# Fitting a Minibinder to Pseudoazurin

A leucine stood out from a surface loop of the target, with a proline beside it and polar and charged side chains around it. The target was pseudoazurin, a copper-containing electron carrier from Alphaproteobacteria, and the binder was a helical protein of 70 residues.

Target sequence: MLTRRNFMFSVAAMAGTGSALACPAPASVGNAHSVLMLNAACGDPDTPNVFEPAILRIKPGDSVTFVPTDAGHNSASKRGMIPNGADAWNGAMDTNLTVEFPIPGIYGHICLPHYEWGMVGLIVVGNDLSNLHSVKKVRHPGSARKVFRSLLKELEA

Starting binder: MSEEEYEERLEELLERFKELHDGGSEVDFDALKEEMFEFFAEIKSAKDPAYEELLDLYEEMMDLKIEFEE

In silico complex, binder last:
């Protein structure tokens, strides 16, 4: 559940730290969206290797561009974490990749070299959580297990 | 990459993964993974048959790592 705890943690962290004014920001223009691939979370240099946003909500038929804002990253759909009938994707390293999402549901994706360290994300299409149970069954190595569990719990809030 | 070159490289990765899995050599998991990413970098399309086979091997390696972390 995304609750006051999540909000208070975010607010407390920002209140105790310096400015995050120079952070790159993902964009959404009409039906086109972006996910940034970063060496560090915006405003928190101690959180390495992230997609921003970690959860992106879009409409069926919208597109997402994975942007190599920092070097050393890609995005690939995680096997077992996309809706039935959806196309898998894998972006080349350090390359813009645009993917269209006509099929509603939850899409899990990873950065292949940083998967074990928790560089993972979710794209939710059409507010459709019907494949949530299947997505939760997928096992993950290292830090990815904790990060996906947290992101998936946020979808239930 | 030619089909023959692809198959030779994939076969080499498979042999090293089998050695790692069987525990019969000093194959370093991280070194094998690094070589896989060099190979991934040469395959530019998810529709390339080489990509699917390499991704299958990657997923098997991650499953092995998960099992060791139990």
């Amino acid at each position: 559940m995304l609750t006051r705890r999540n909000f208070m943690f975010s607010v407390a962290a920002m209140a105790g730290t310096g400015s995050a004014l120079a952070c790159p920001a993902p964009a959404s223009v009409g039906n086109a969206h972006s996910v940034l691939m970063l060496n560090a979370a915006c405003g928190d240099p101690d959180t390495p290797n992230v997609f921003e946003p970690a959860i992106l909500r879009i409409k069926p038929g919208d597109s997402v561009t994975f942007v190599p804002t920092d070097a050393g990253h890609n995005s690939a759909s995680k096997r077992g974490m996309i809706p039935n009938g959806a196309d898998a994707w894998n972006g080349a390293m350090d390359t813009n990749l645009t993917v269209e999402f006509p099929i509603p549901g939850i899409y899990g994706h990873i950065c292949l070299p940083h998967y074990e360290w928790g560089m993972v994300g979710l794209i939710v299409v059409g507010n459709d959580l019907s494949n949530l149970h299947s997505v939760k069954k997928v096992r993950h190595p290292g830090s990815a297990r904790k990060v996906f569990r947290s992101l998936l719990k946020e979808l239930e809030a | 990459m030619s089909e023959e070159e692809y198959e030779e490289r994939l076969e080499e990765l498979l042999e090293r993964f089998k050695e790692l899995h069987d525990g019969g050599s000093e194959v370093d998991f991280d070194a094998l993974k690094e070589e896989m990413f060099e190979f991934f970098a040469e395959i530019k399309s998810a529709k390339d048959p080489a990509y699917e086979e390499l991704l299958d091997l990657y997923e098997e390696m991650m499953d092995l790592k998960i099992e060791f972390e139990e």

All structures and binding changes described here were predicted by computation, not observed. Each variant was built from, and compared with, the best design so far, called the reference.

## 1. F29L and E67L

The binder's Phe29, in helix 2, grazed target Glu116, while Glu67, in helix 3, had no lasting contact. The variant's predicted affinity was about the same as that of the reference. Neither leucine engaged the target, suggesting that both positions were peripheral, and neither was kept.

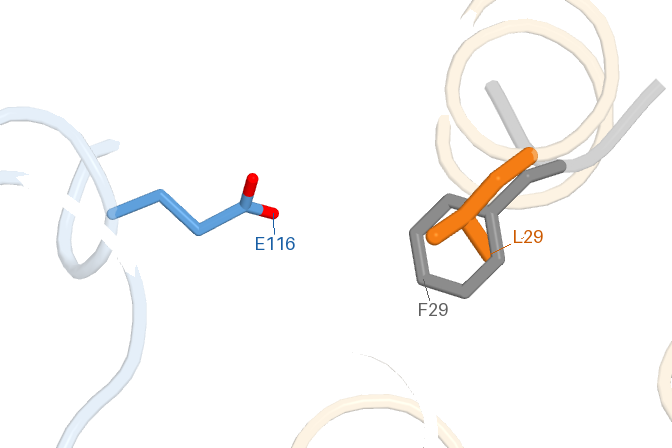
F29L is shown near Glu116, with the old side chain gray, the new one orange and target residues blue. Throughout, dashed lines are the polar contacts of just the one model drawn; some don't hold up in repeat predictions, and the text doesn't count them.

## 2. K65Y and E69L

In helix 3, the binder's Lys65 packed against target Glu116 and formed a salt bridge with it, while Glu69 hydrogen-bonded to the backbone of target Gly142. Incorporating K65Y and E69L was predicted to reduce affinity. No reliable pose emerged, and the pair was dropped. Tyrosine lacks the charge for the salt bridge and leucine's side chain cannot hydrogen-bond, so either might have been responsible.

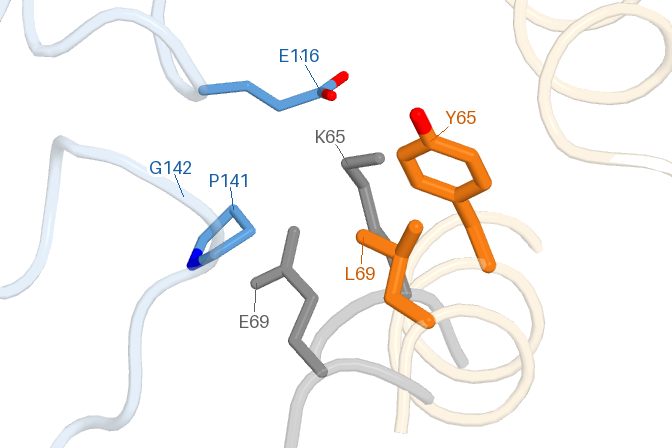
K65Y and E69L are laid onto the reference pose beside target Glu116, Pro141 and Gly142.

## 3. Y58M and I66M

The binder's Tyr58, midway along helix 3, lay against target Leu112 and Tyr115 and hydrogen-bonded to the Leu112 backbone. Farther along, Ile66 rested on the target loop of Arg139, His140 and Pro141. Predicted binding was greatly weakened, and the reference stood. The variant could not be placed with confidence. Flexible methionines probably substituted poorly for a hydrogen-bonding ring, a compact branched side chain, or both.

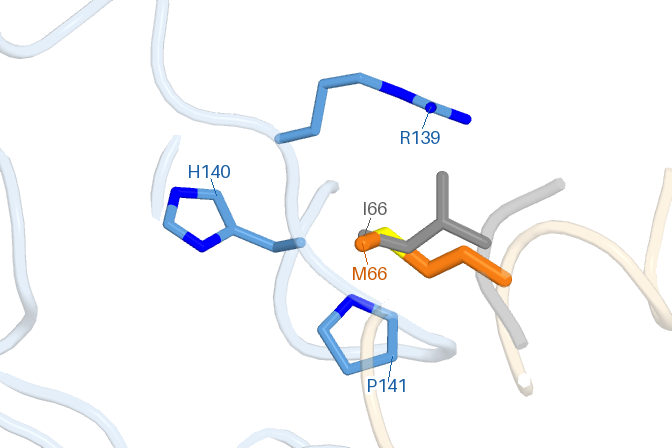
I66M is shown with target Arg139, His140 and Pro141.

## 4. D56N and E59M

These helix 3 acids faced a basic patch on the target: Asp56 formed a salt bridge with Arg79, and Glu59 formed one with Lys78 while lying against Arg79. For this variant, the modelled interface bound better, and it became the reference.

Asn56 made no persistent contact, whereas Met59 brushed target Ile110, Leu112 and Tyr115. The binder's Lys33 gained packing and a hydrogen bond to the backbone at target Pro113, although its Phe40 loosened from Leu112. Exposed salt bridges often contribute little because water competes for the charges, so reaching nonpolar surface may have been worth more.

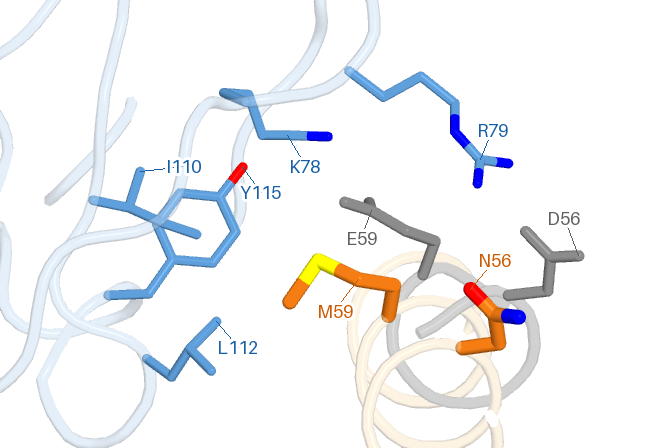
E59M and D56N are shown with target Lys78, Arg79, Ile110, Leu112 and Tyr115.

## 5. L55Q and K65E

The binder's Leu55, in helix 3, packed against target Asn90 and Leu112, and Lys65 paired with target Glu116. The binder carrying both substitutions was predicted to fall far short of the reference and was set aside. Its pose was uncertain. Glu65 would have brought like charges together, and Gln55 may have covered Leu112 less well.

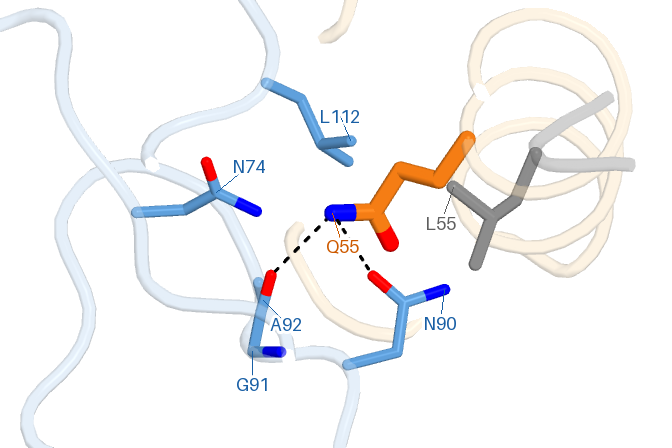
L55Q is shown among target Asn74, Asn90, Gly91, Ala92 and Leu112.

## 6. Y51D and Y58L

The binder's Tyr51, in helix 3, lay on target Asn90 and Ala92 and hydrogen-bonded to the Gly91 backbone, while Tyr58 held target Leu112. Introducing Y51D and Y58L sharply lowered predicted affinity, and neither was retained. No dependable pose was found, plausibly because aspartate offered little packing surface and leucine could not supply tyrosine's hydrogen bond.

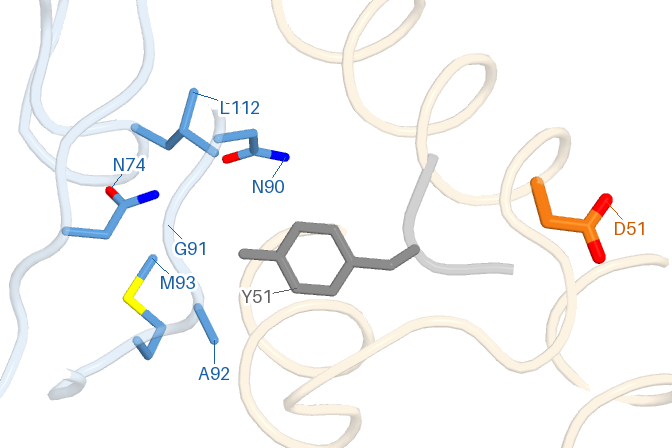
Y51D is laid onto the reference pose near target Asn90, Gly91, Ala92 and Leu112.

## 7. F40I and K65M

The binder's Phe40, in helix 2, only just reached target Leu112, and Lys65 still paired with target Glu116. This variant's predicted affinity was far below that of the reference, which was kept. The pose was again unresolved. Methionine resembles lysine in shape but is uncharged, which suggested a need for the charge, although the shorter Ile40 could also have been at fault.

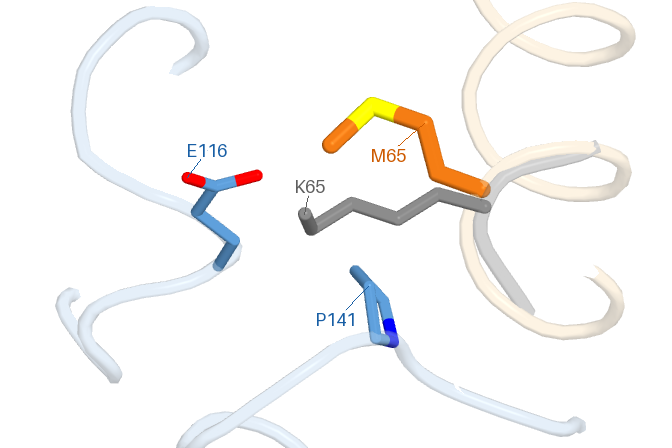
K65M is shown with target Glu116 and Pro141.

## 8. K33I and Y51N

In helix 2, the binder's Lys33 formed a salt bridge with target Glu116, packed on Pro113 and hydrogen-bonded to its backbone. Tyr51 covered the target's Asn90 loop. Incorporating K33I and Y51N reduced computed affinity, so both were discarded.

Ile33 lost steady contact, while Asn51 packed on target Asn90 and hydrogen-bonded to its side chain and backbone. The binder's Phe40 and Met62 gained packing on Leu112 and Glu116, respectively. These gains apparently did not repay the loss of the lysine, the ring, or both.

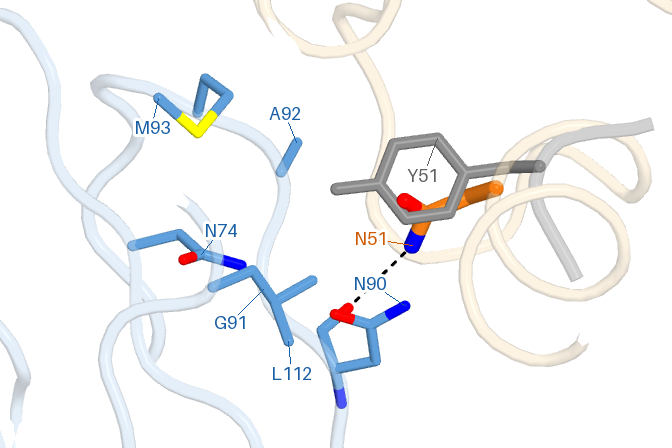
Y51N is shown near target Asn90, Gly91, Ala92 and Met93.

## 9. L55E and I66S

The binder's Leu55 lay on target Asn90 and Leu112, and Ile66 on the loop from Arg139 to Pro141. Predicted binding was weakened, and the reference was unchanged.

The pose shifted, with Glu55 forming salt bridges to target Lys78 and Arg79 and Ser66 falling out of contact. The backbones of binder Phe40 and Ile43 hydrogen-bonded to Asn90, and Phe40 packed on Leu112, but Lys33 left Pro113 and Tyr51 lost its bond to Gly91. New polar contacts seemed a poor exchange for the original packing.

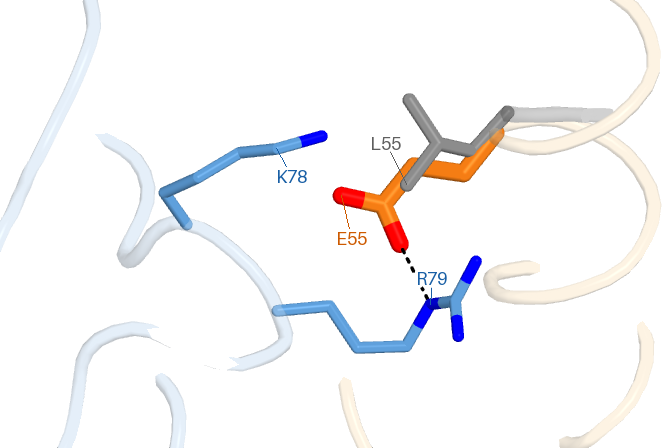
L55E is shown with target Lys78 and Arg79, with the old binder laid onto the new pose.

## 10. F37R and M62V

The binder's Phe37, in helix 2, covered target Leu112 and Pro113, while Met62, in helix 3, packed against target Tyr115. The modelled interface bound much worse, and the variant was dropped. The binder adopted a different pose, with Arg37 on target Trp117 and Val62 on Pro141. A charge facing nonpolar surface, or valine's shorter reach, may have disfavored the original arrangement.

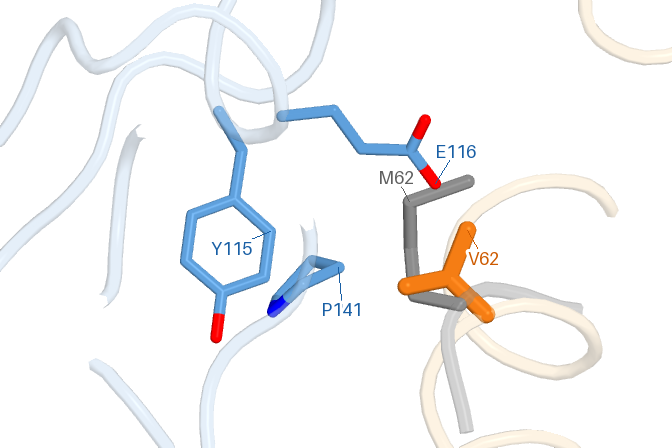
M62V is shown with target Tyr115, Glu116 and Pro141.

## 11. F40I and A46S

The binder's Phe40 lightly touched target Leu112, and Ala46, in the loop after helix 2, sat against target Ala92. The binder carrying these substitutions was predicted to bind far less well than the reference, and was not kept.

Ile40 skimmed target Met93, Ser46 skimmed Asn90, and the binder's Glu69 gained packing on Pro141. Such small changes hardly explained so large a loss. Both F40I variants had fared badly, casting suspicion on that substitution without isolating it.

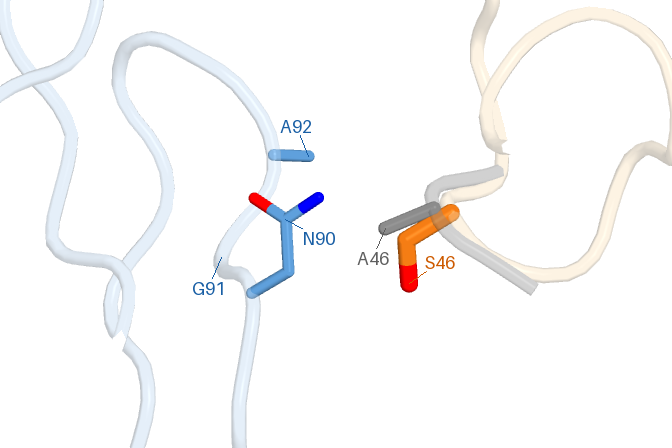
A46S is shown with target Asn90, Gly91 and Ala92.

## 12. Y58H and K65A

The binder's Tyr58 packed and hydrogen-bonded at target Leu112, and Lys65 supplied a salt bridge to target Glu116. Introducing Y58H and K65A lowered predicted affinity steeply, leaving the reference in place. No trustworthy pose resulted. Histidine may have been too short to reproduce tyrosine's bond, and alanine could offer neither lysine's charge nor its packing.

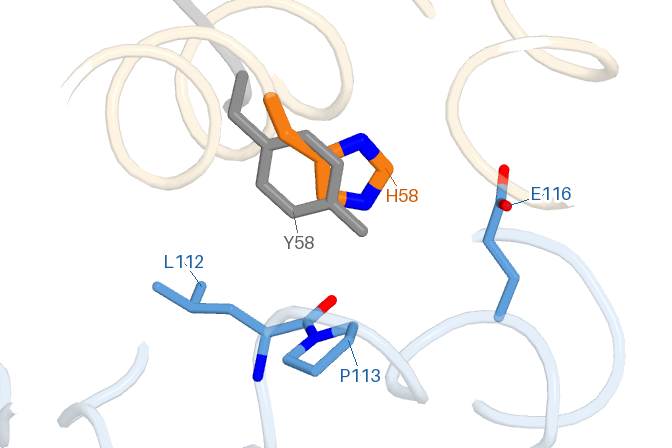
Y58H is shown with target Leu112, Pro113 and Glu116.

## 13. Y58M and E69T

The binder's Tyr58 and Glu69 hydrogen-bonded to the target backbone at Leu112 and Gly142, respectively. The variant's computed affinity was much lower than that of the reference, and it was rejected. Its placement was uncertain. Methionine lacks tyrosine's hydroxyl, and threonine, though polar, may not have reached Gly142.

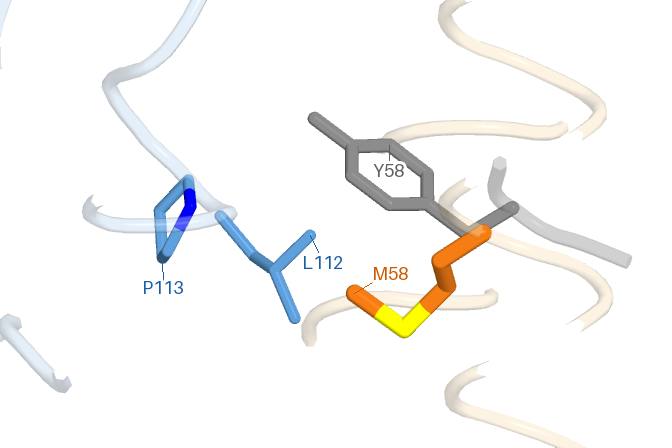
Y58M is shown with target Leu112 and Pro113.

## 14. E15A and L55H

The binder's Glu15, in helix 1, had no regular contact with the target, while Leu55 packed against target Asn90 and Leu112. Incorporating E15A and L55H boosted predicted affinity, and the variant became the reference.

Ala15 remained off the interface. His55 preserved the leucine's packing and added a hydrogen bond to Asn90, and the binder's Phe40 settled back onto Leu112. A polar ring plausibly suited this boundary between polar and nonpolar surface, although a contribution from Ala15, which favors helices, could not be excluded.

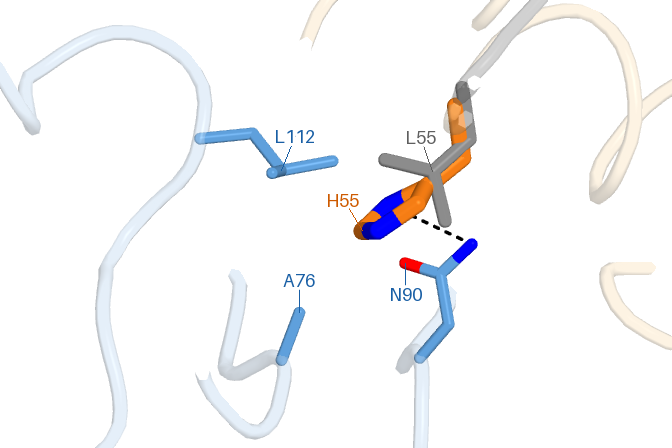
L55H is shown with target Ala76, Asn90 and Leu112.

## 15. Y58W and M59N

The binder's Tyr58 retained its hold on target Leu112, and Met59 by now packed against target Ile110 and Tyr115. Predicted binding was severely weakened, so neither substitution was carried forward.

Trp58 still packed on Leu112 but lacked the hydrogen bond, and Asn59 lay against target Arg79 instead of the nonpolar patch. The binder's Lys33 and Met62 also lost contact with Pro113 and Pro141, respectively. Ring bulk alone was apparently insufficient, though losing Met59 may have mattered as much.

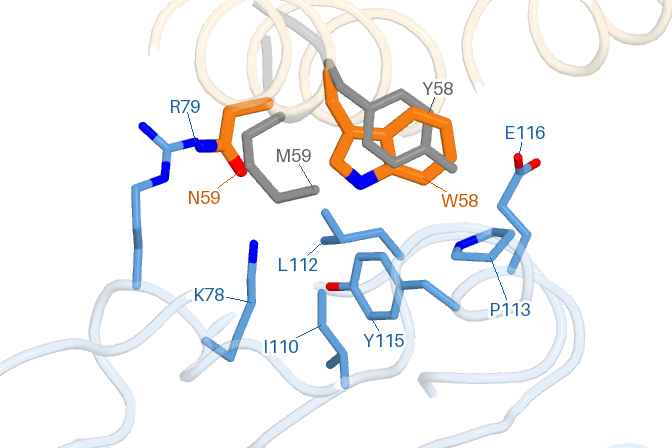
Y58W and M59N are shown near target Arg79, Ile110, Leu112 and Tyr115.

## 16. F17L and F37I

The binder's Phe17, in helix 1, made no sustained target contact, while Phe37 covered target Leu112 and Pro113. For this variant, the interface was predicted to bind better, and it became the reference.

Leu17 stayed clear of the target, Ile37 packed only on Pro113, and the binder's Lys33 lost its contacts with that proline. The contacts did not explain the gain, which might have come from better packing within the binder.

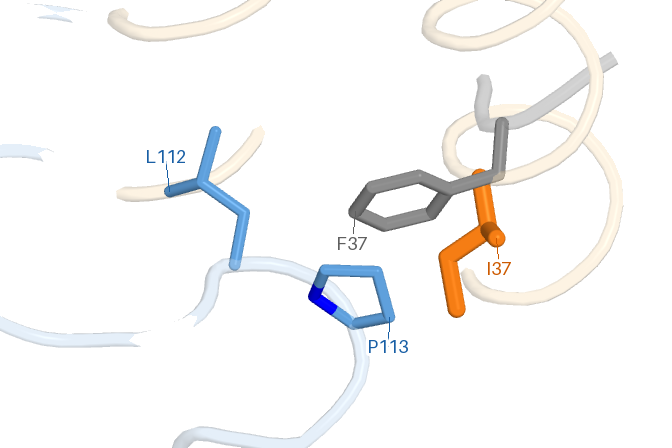
F37I is shown with target Leu112 and Pro113.

## What the Target Favored

The best design combined E15A, F17L, F37I, L55H, D56N and E59M. It was predicted to bind far better than the starting binder, with a confidently modelled interface.

Final binder: MSEEEYEERLEELLARLKELHDGGSEVDFDALKEEMIEFFAEIKSAKDPAYEELHNLYMEMMDLKIEFEE

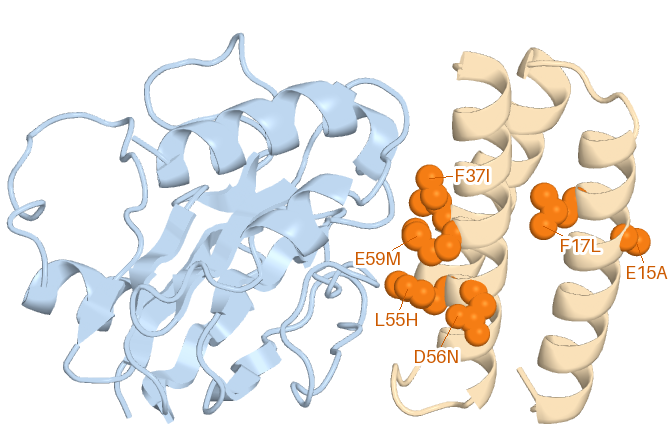
The final complex is shown with the target pale blue, the binder pale orange and the substituted side chains as orange spheres.

Because substitutions came in pairs, preferences at single positions remained inferences. The predictions favored surrounding target Leu112 with the binder's Phe40, Tyr58, which also bonded to its backbone, and His55, which also bonded to Asn90. Nearby, they favored nonpolar binder side chains: Ile37 on Pro113, Met59 on Ile110 and Tyr115, and Met62 on Tyr115 and Pro141.

Around this center, they favored positive charges at binder positions 33 and 65, facing target Glu116, and Tyr51 and a small Ala46 against the target's Asn90 to Ala92 loop. On the target's Arg139 to Gly142 loop, they favored the branched Ile66 and a long acid at binder position 69. In the final model, Glu69 also formed a salt bridge with target Arg145, and Glu70 with target Arg139.

The predictions argued against replacing the binder's Tyr58 or Lys65, shortening Phe40, placing a charge at position 37, or giving up packing for salt bridges to the target's Lys78 and Arg79.